# Editing a nanobody against a RelE/ParE family toxin

The target is a type II toxin-antitoxin system RelE/ParE family toxin from Hyphomicrobiales.

Target sequence: MNIRFSNAARRGLKAMPAKDQAAMVAKLIRYTDNGEGDVVKLTDQPGYRLRHGNSRAVFELIDGIYVIKVAHRREVYR

Starting nanobody, numbered sequentially along the chain: QVQLQESGGGLVQSGGSLRLSCAASRNILSILTVGWYRQAPGNQRELVASIFTSGDIDYVDSVKGRFTISRDIAENTVYLQMNSLNPEDTAVYYCKGAILSEGVIESYWGKGTQVTVSS

Folding the sequences together gives this model.
């Protein structure tokens, strides 16, 4: 199972505190392992959203998980 | 990149115990997660337990209270203590490590160790 990050997603992760960055990555791994996580399908755009605190990871299921961006909840849909 | 080597499998009677070891070729604190997975004949490989760099631990429901995952950082080893074993626990047990490198999380697997629980 592959998890890949776009350049925007990598920048978004790096902008988070280190422990929140690690927790987001862990939640992505948990989701690939057993389908667990706060994941919803987006309605007005392609892909899915996984939540960690006030941060969101937007991803698509393309040969595994491709994380499009990571951002604060107020910014993720802009 | 990491090499993982499992050991500790074997034949045990129902109700018995085994301890599996997963020795890593690098500092286990540099590995995002180390997990135990199992595969019985005819089934898909499934998560059993995992431990993250943070120390957070996951278990699947079927092993909670019976299995314990732990680590020895100085020995670069992750353990799975399996108690109250029953025949449904019979499987090949694999160790998996996940490493983030240049925007990709890569998984590395051990070769597996057989656990057989007889009645």
């Amino acid at each position: 199972m592959n998890i890949r990050f776009s350049n925007a997603a990598r920048r978004g992760l790096k902008a988070m505190p280190a422990k929140d960055q690690a927790a987001m990555v862990a939640k992505l791994i948990r989701y690939t392992d057993n389908g667990e996580g706060d994941v919803v399908k987006l309605t007005d755009q392609p892909g899915y959203r996984l939540r960690h605190g006030n941060s969101r990871a937007v991803f698509e299921l393309i040969d595994g998980i491709y994380v499009i961006k990571v951002a604060h909840r107020r910014e993720v849909y802009r | 990149q990491v090499q993982l080597q499992e050991s500790g499998g074997g034949l045990v009677q129902s109700g018995g115990s085994l301890r599996l070891s997963c020795a890593a070729s690098r500092n286990i604190l540099s590995i995002l997660t180390v997990g135990w997975y199992r595969q019985a004949p005819g089934n898909q490989r499934e998560l059993v337990a995992s431990i993250f760099t943070s120390g957070d631990i996951d278990y699947v429901d079927s092993v909670k209270g019976r299995f314990t995952i732990s680590r020895d950082i100085a020995e670069n080893t992750v353990y799975l203590q399996m108690n109250s074993l029953n025949p449904e626990d019979t499987a090949v047990y694999y160790c998996k490590g996940a490493i983030l490198s240049e925007g990709v999380i890569e998984s590395y697997w051990g070769k597996g160790t057989q656990v057989t629980v007889s009645s």

All structures and binding outcomes here are computed predictions, with no measured affinities behind them.

## Candidate 1: Lys96 to Leu

Changing Lys96 to Leu in the binder's CDR3 leaves the predicted likelihood of binding about the same. Lysine forms a salt bridge with target Asp33, whereas neutral leucine only grazes target Met1. The pose shifts, weakening contact with target Phe5 and adding packing against target Gln21, Ala22 and Val25, so gains may offset losses. The starting nanobody remains the current lead.

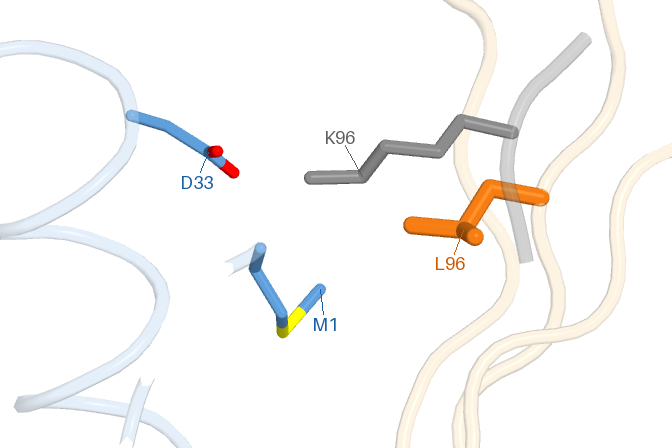
Lys96 to Leu beside target Met1 and Asp33, with the old side chain gray, the new one orange and target residues blue. The close-ups each come from a single predicted structure, whose polar contacts are dashed; the text counts only contacts that most of the models share.

## Candidate 2: Gly103 to Leu

With Gly103 to Leu in CDR3, the nanobody is far more likely to bind, by the model. Both residues make a backbone hydrogen bond to Phe5 on a target strand, but leucine also packs against target Phe5, Asn7 and Arg10. The backbone of binder Glu102 gains a hydrogen bond to that arginine. A hydrophobic side chain probably covers surface that glycine leaves bare. This candidate becomes the current lead.

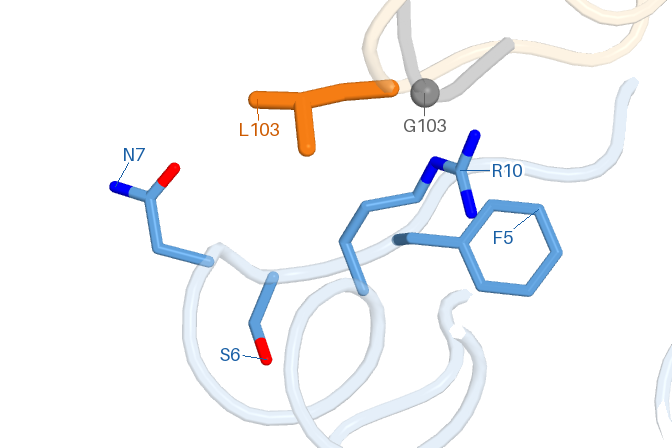
Gly103 to Leu with target Phe5, Ser6, Asn7 and Arg10.

## Candidate 3: Ile99 to Arg

The model rates Ile99 to Arg, in CDR3, much less likely to bind. Neither residue touches the target consistently, yet binder Leu100 leaves target Phe5, and binder Glu102 loses its bond to target Arg10. The harm may be indirect, with a charged side chain disturbing the loop's shape. Ile99 stays.

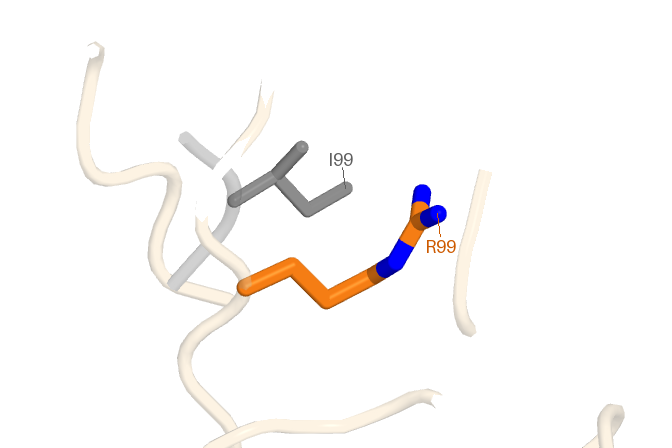
Ile99 to Arg, with no target residue near enough to draw.

## Candidate 4: Ala98 to Arg

Ala98 to Arg in CDR3 makes binding more likely, according to the model. Alanine has no lasting contact, while arginine reaches across to the target, forming a salt bridge with Asp33, packing against Ile29 and hydrogen bonding to Thr32 and the Met1 backbone. Its length and positive charge appear to suit this acidic part of the target helix. The edit joins Leu103 in the current lead.

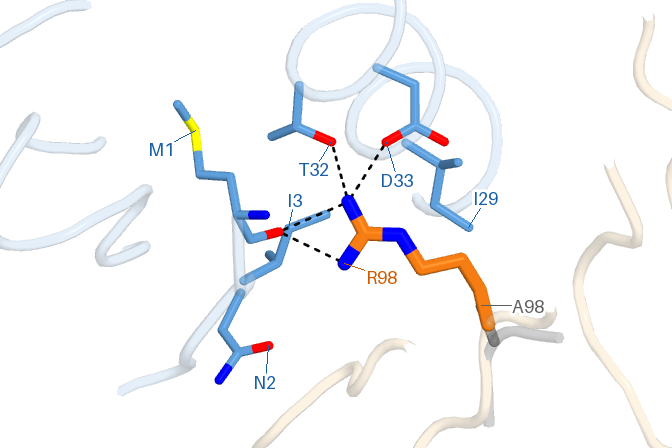
Ala98 to Arg among target Met1, Ile29, Thr32 and Asp33.

## Candidate 5: Asp58 to Glu

Binding is predicted to be less likely after Asp58 to Glu in CDR2. Either acid packs against target Arg30 and forms a salt bridge with it, but the longer glutamate also approaches target Glu36. Repulsion between those negative charges is a plausible cost. The edit is dropped.

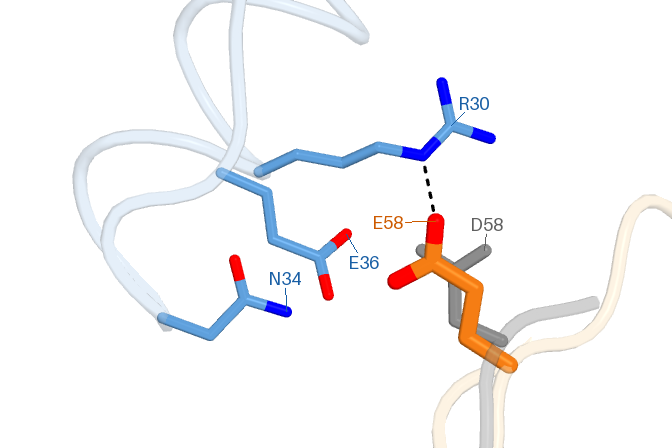
Asp58 to Glu near target Arg30, Asn34 and Glu36.

## Candidate 6: Leu100 to Val

Shortening Leu100 to Val in CDR3 gives a candidate far less likely to bind, by the model. Leucine rests against target Phe5, while valine finds no consistent partner. Lost reach may matter, as may the effect of valine's branching near the backbone on the loop. The current lead keeps Leu100.

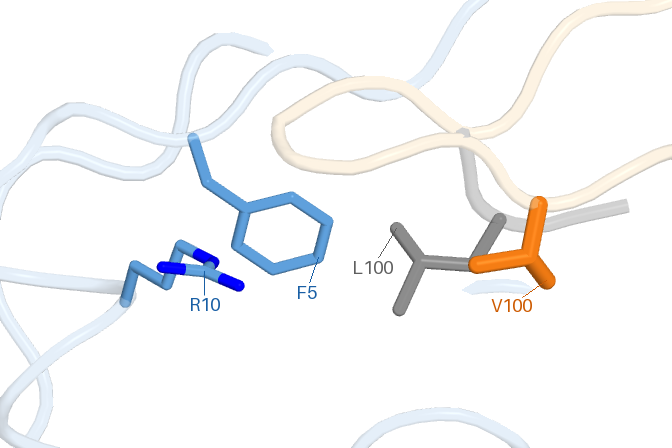
Leu100 to Val with target Phe5 and Arg10.

## Candidate 7: Glu106 to Tyr

Glu106 to Tyr, in CDR3, raises the modelled likelihood of binding. The contacts do not explain why, since both residues merely brush target Asn2. Hydrogen bonds from binder Tyr37 to target Asp33 and from binder Arg98 to target Thr32 disappear. So does the packing of binder Leu100 against target Phe5, suggesting that this contact alone does not account for the valine result. Tyr106 is carried into the current lead.

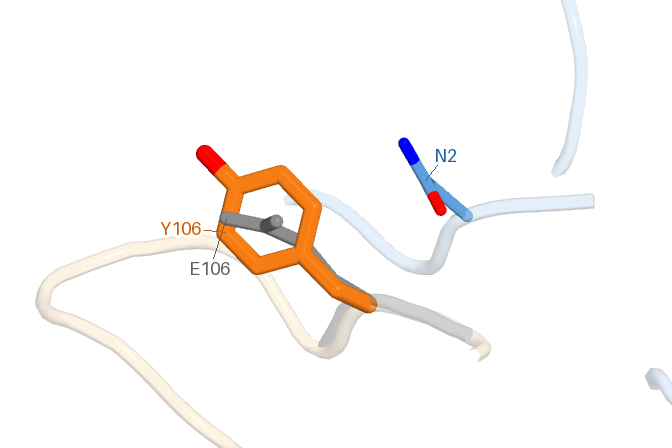
Glu106 to Tyr beside target Asn2.

## Candidate 8: Asp58 to Glu

Made again with Tyr106 present, the CDR2 edit Asp58 to Glu leaves the nanobody less likely to bind in the model. The salt bridge to target Arg30 survives, but glutamate again sits near target Glu36, supporting the repulsion explanation. Binder Glu102 also loses its backbone bond to target Arg10. Asp58 is retained.

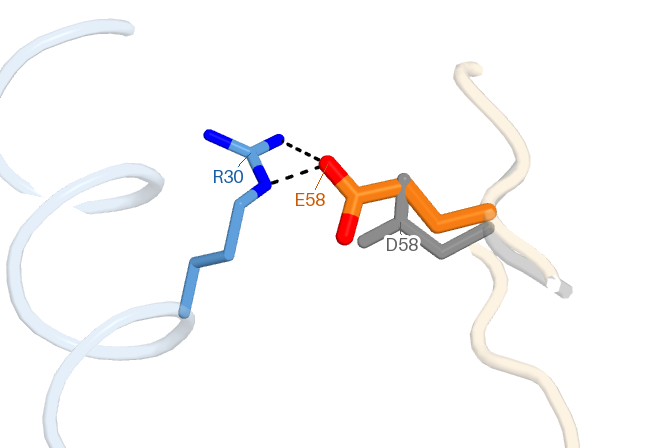
Asp58 to Glu next to target Arg30.

## Candidate 9: Phe52 to Leu

The predicted likelihood of binding falls sharply with Phe52 to Leu in CDR2. Phenylalanine lies across Ala26, Ile29 and Arg30 of the target helix, whereas leucine reaches only Ala26. Hydrophobicity alone seems unable to replace the ring's broad face. The current lead stands.

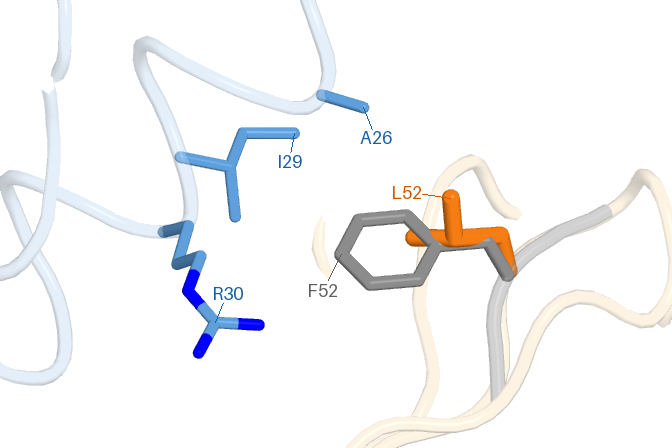
Phe52 to Leu with target Ala26, Ile29 and Arg30.

## Candidate 10: Ile105 to Tyr

By the model, Ile105 to Tyr in CDR3 makes binding much less likely. Isoleucine pairs its backbone with that of target Ile3 and nestles among target Ile3, Phe5 and Ile29, between strand and helix. The tyrosine candidate cannot be placed reliably, so its contacts are unknown. A larger ring with a polar tip may fit this hydrophobic site poorly. Ile105 stays.

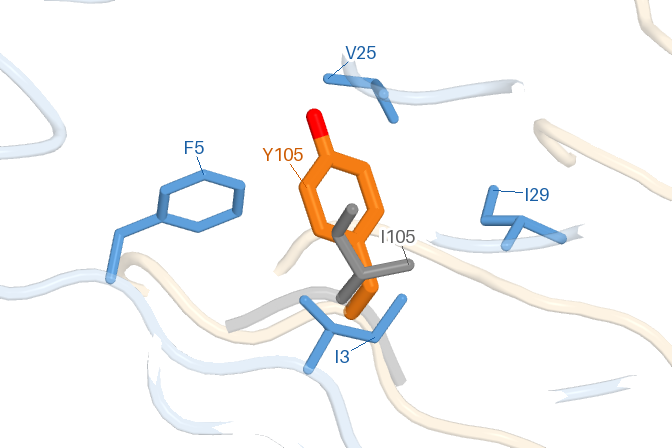
Ile105 to Tyr with target Ile3, Phe5, Val25 and Ile29.

## Candidate 11: Phe52 to Tyr

With Phe52 to Tyr in CDR2, the model finds binding about as likely as before. Tyrosine gives up target Ile29 but still covers target Ala26 and Arg30, while binder Asp58 gains a hydrogen bond to target Asn34. Compared with leucine, this suggests that a ring reaching Arg30 is the useful feature. The current lead keeps Phe52.

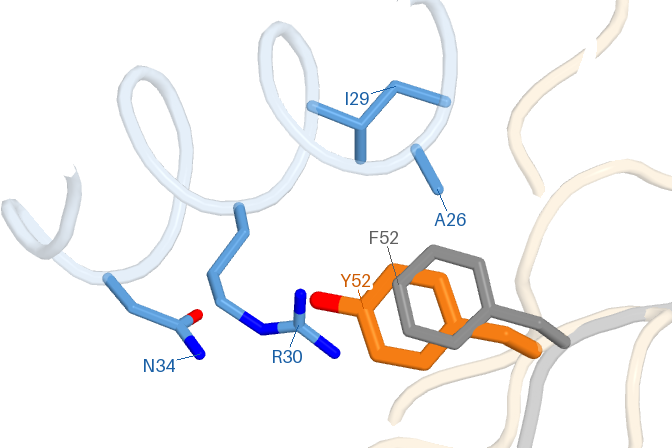
Phe52 to Tyr beside target Ala26, Ile29, Arg30 and Asn34.

## Candidate 12: Leu32 to Tyr

In CDR1, Leu32 to Tyr lowers the predicted chance of binding. Tyrosine preserves leucine's contact with target Ile29 and adds target Val25, so lost packing is no explanation. Its bulk or hydroxyl may sit awkwardly on this nonpolar patch. The edit is set aside.

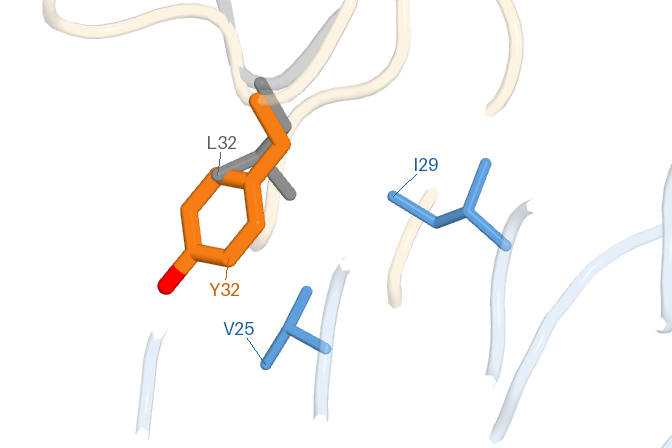
Leu32 to Tyr near target Val25 and Ile29.

## Candidate 13: Thr33 to Ile

Thr33 to Ile, also in CDR1, makes little difference to the modelled likelihood of binding. Both side chains lean on target Ile29, and the more hydrophobic isoleucine finds no additional partner. Thr33 remains in the current lead.

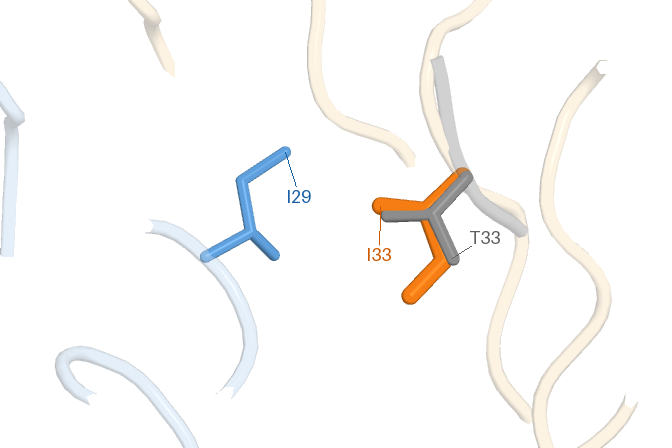
Thr33 to Ile beside target Ile29.

## Candidate 14: Arg98 to His

The nanobody becomes far less likely to bind, by the model, after Arg98 to His in CDR3. Histidine still touches target Ile29 but loses the salt bridge to target Asp33 and the hydrogen bond to the target's Met1 backbone. Shorter and mostly neutral, it probably lacks the reach and charge this site favors. Arg98 is kept.

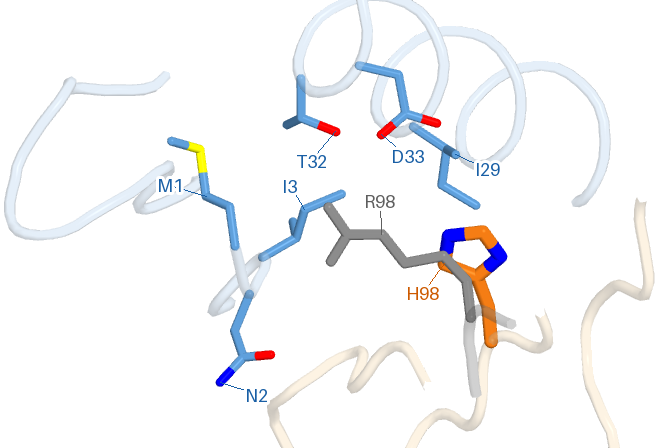
Arg98 to His among target Met1, Ile29, Thr32 and Asp33.

## Candidate 15: Phe52 to Asp

Phe52 to Asp in CDR2 greatly reduces the predicted likelihood of binding. The ring's coverage of target Ala26, Ile29 and Arg30 shrinks to a glancing touch on Ala26. Despite its charge, aspartate forms no salt bridge with Arg30, which again points to a need for aromatic surface. The current lead is unchanged.

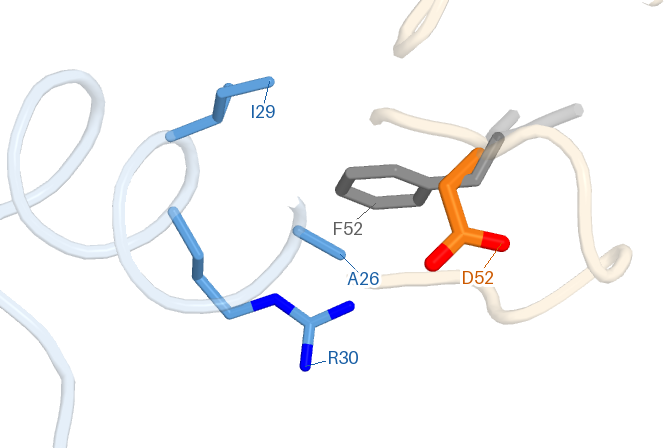
Phe52 to Asp with target Ala26, Ile29 and Arg30.

## Candidate 16: Ser107 to Phe

A candidate carrying Ser107 to Phe in CDR3 is about as likely to bind as the current lead, by the model. Serine hardly meets target Met1 and Asn2, while phenylalanine packs against both. Extra packing at a possibly mobile chain end may be worth little. The edit is not adopted.

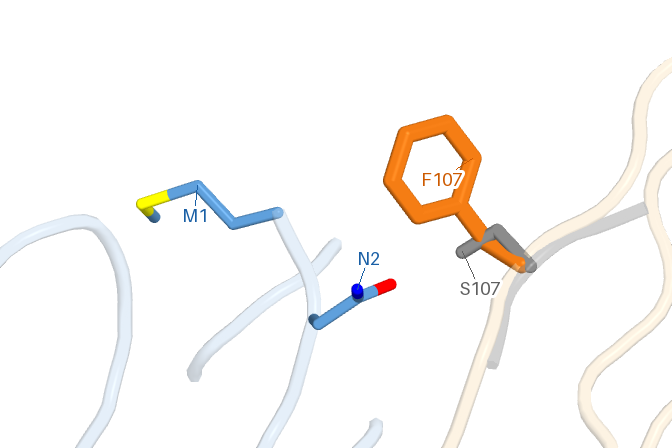
Ser107 to Phe beside target Met1 and Asn2.

## The resulting design

The best design overall is candidate 7, which combines Gly103 to Leu, Ala98 to Arg and Glu106 to Tyr. The model places its interface confidently and rates it far more likely to bind than the starting nanobody.

Final sequence: QVQLQESGGGLVQSGGSLRLSCAASRNILSILTVGWYRQAPGNQRELVASIFTSGDIDYVDSVKGRFTISRDIAENTVYLQMNSLNPEDTAVYYCKGRILSELVIYSYWGKGTQVTVSS

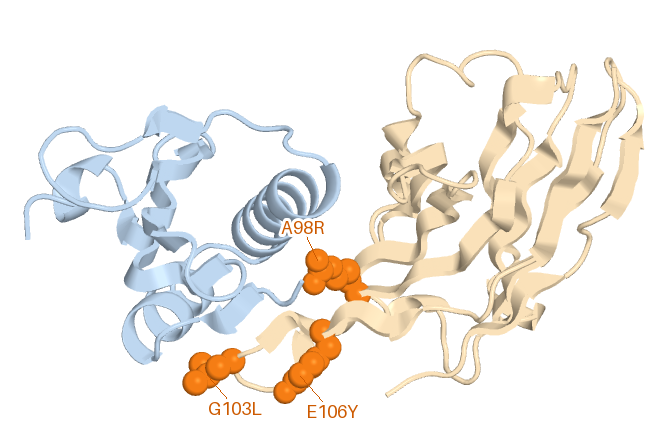
The whole final complex, with the target pale blue, the binder pale orange and side chains that differ from the start as orange spheres.

## What this target wants from a binder

The predictions favor a CDR3 that pairs its backbone with the target strand at Ile3 and Phe5 and covers it with aliphatic side chains, here Leu103 and Ile105. Against the target helix, they favor an aromatic ring at binder position 52 over target Ala26 and Arg30, a short acid at binder position 58 for that arginine, and a long, positive side chain at binder position 98 for target Asp33. Binder Ile99, Leu100 and Tyr106 are also preferred, for reasons the contacts do not settle.

The predictions argue against losing the ring at binder position 52, putting histidine at 98, arginine at 99 or valine at 100, and enlarging 32 or 105 to tyrosine. They also disfavor extending negative charge toward target Glu36. Added contact appears most useful where a small binder residue leaves a chemically matching patch of the target unused.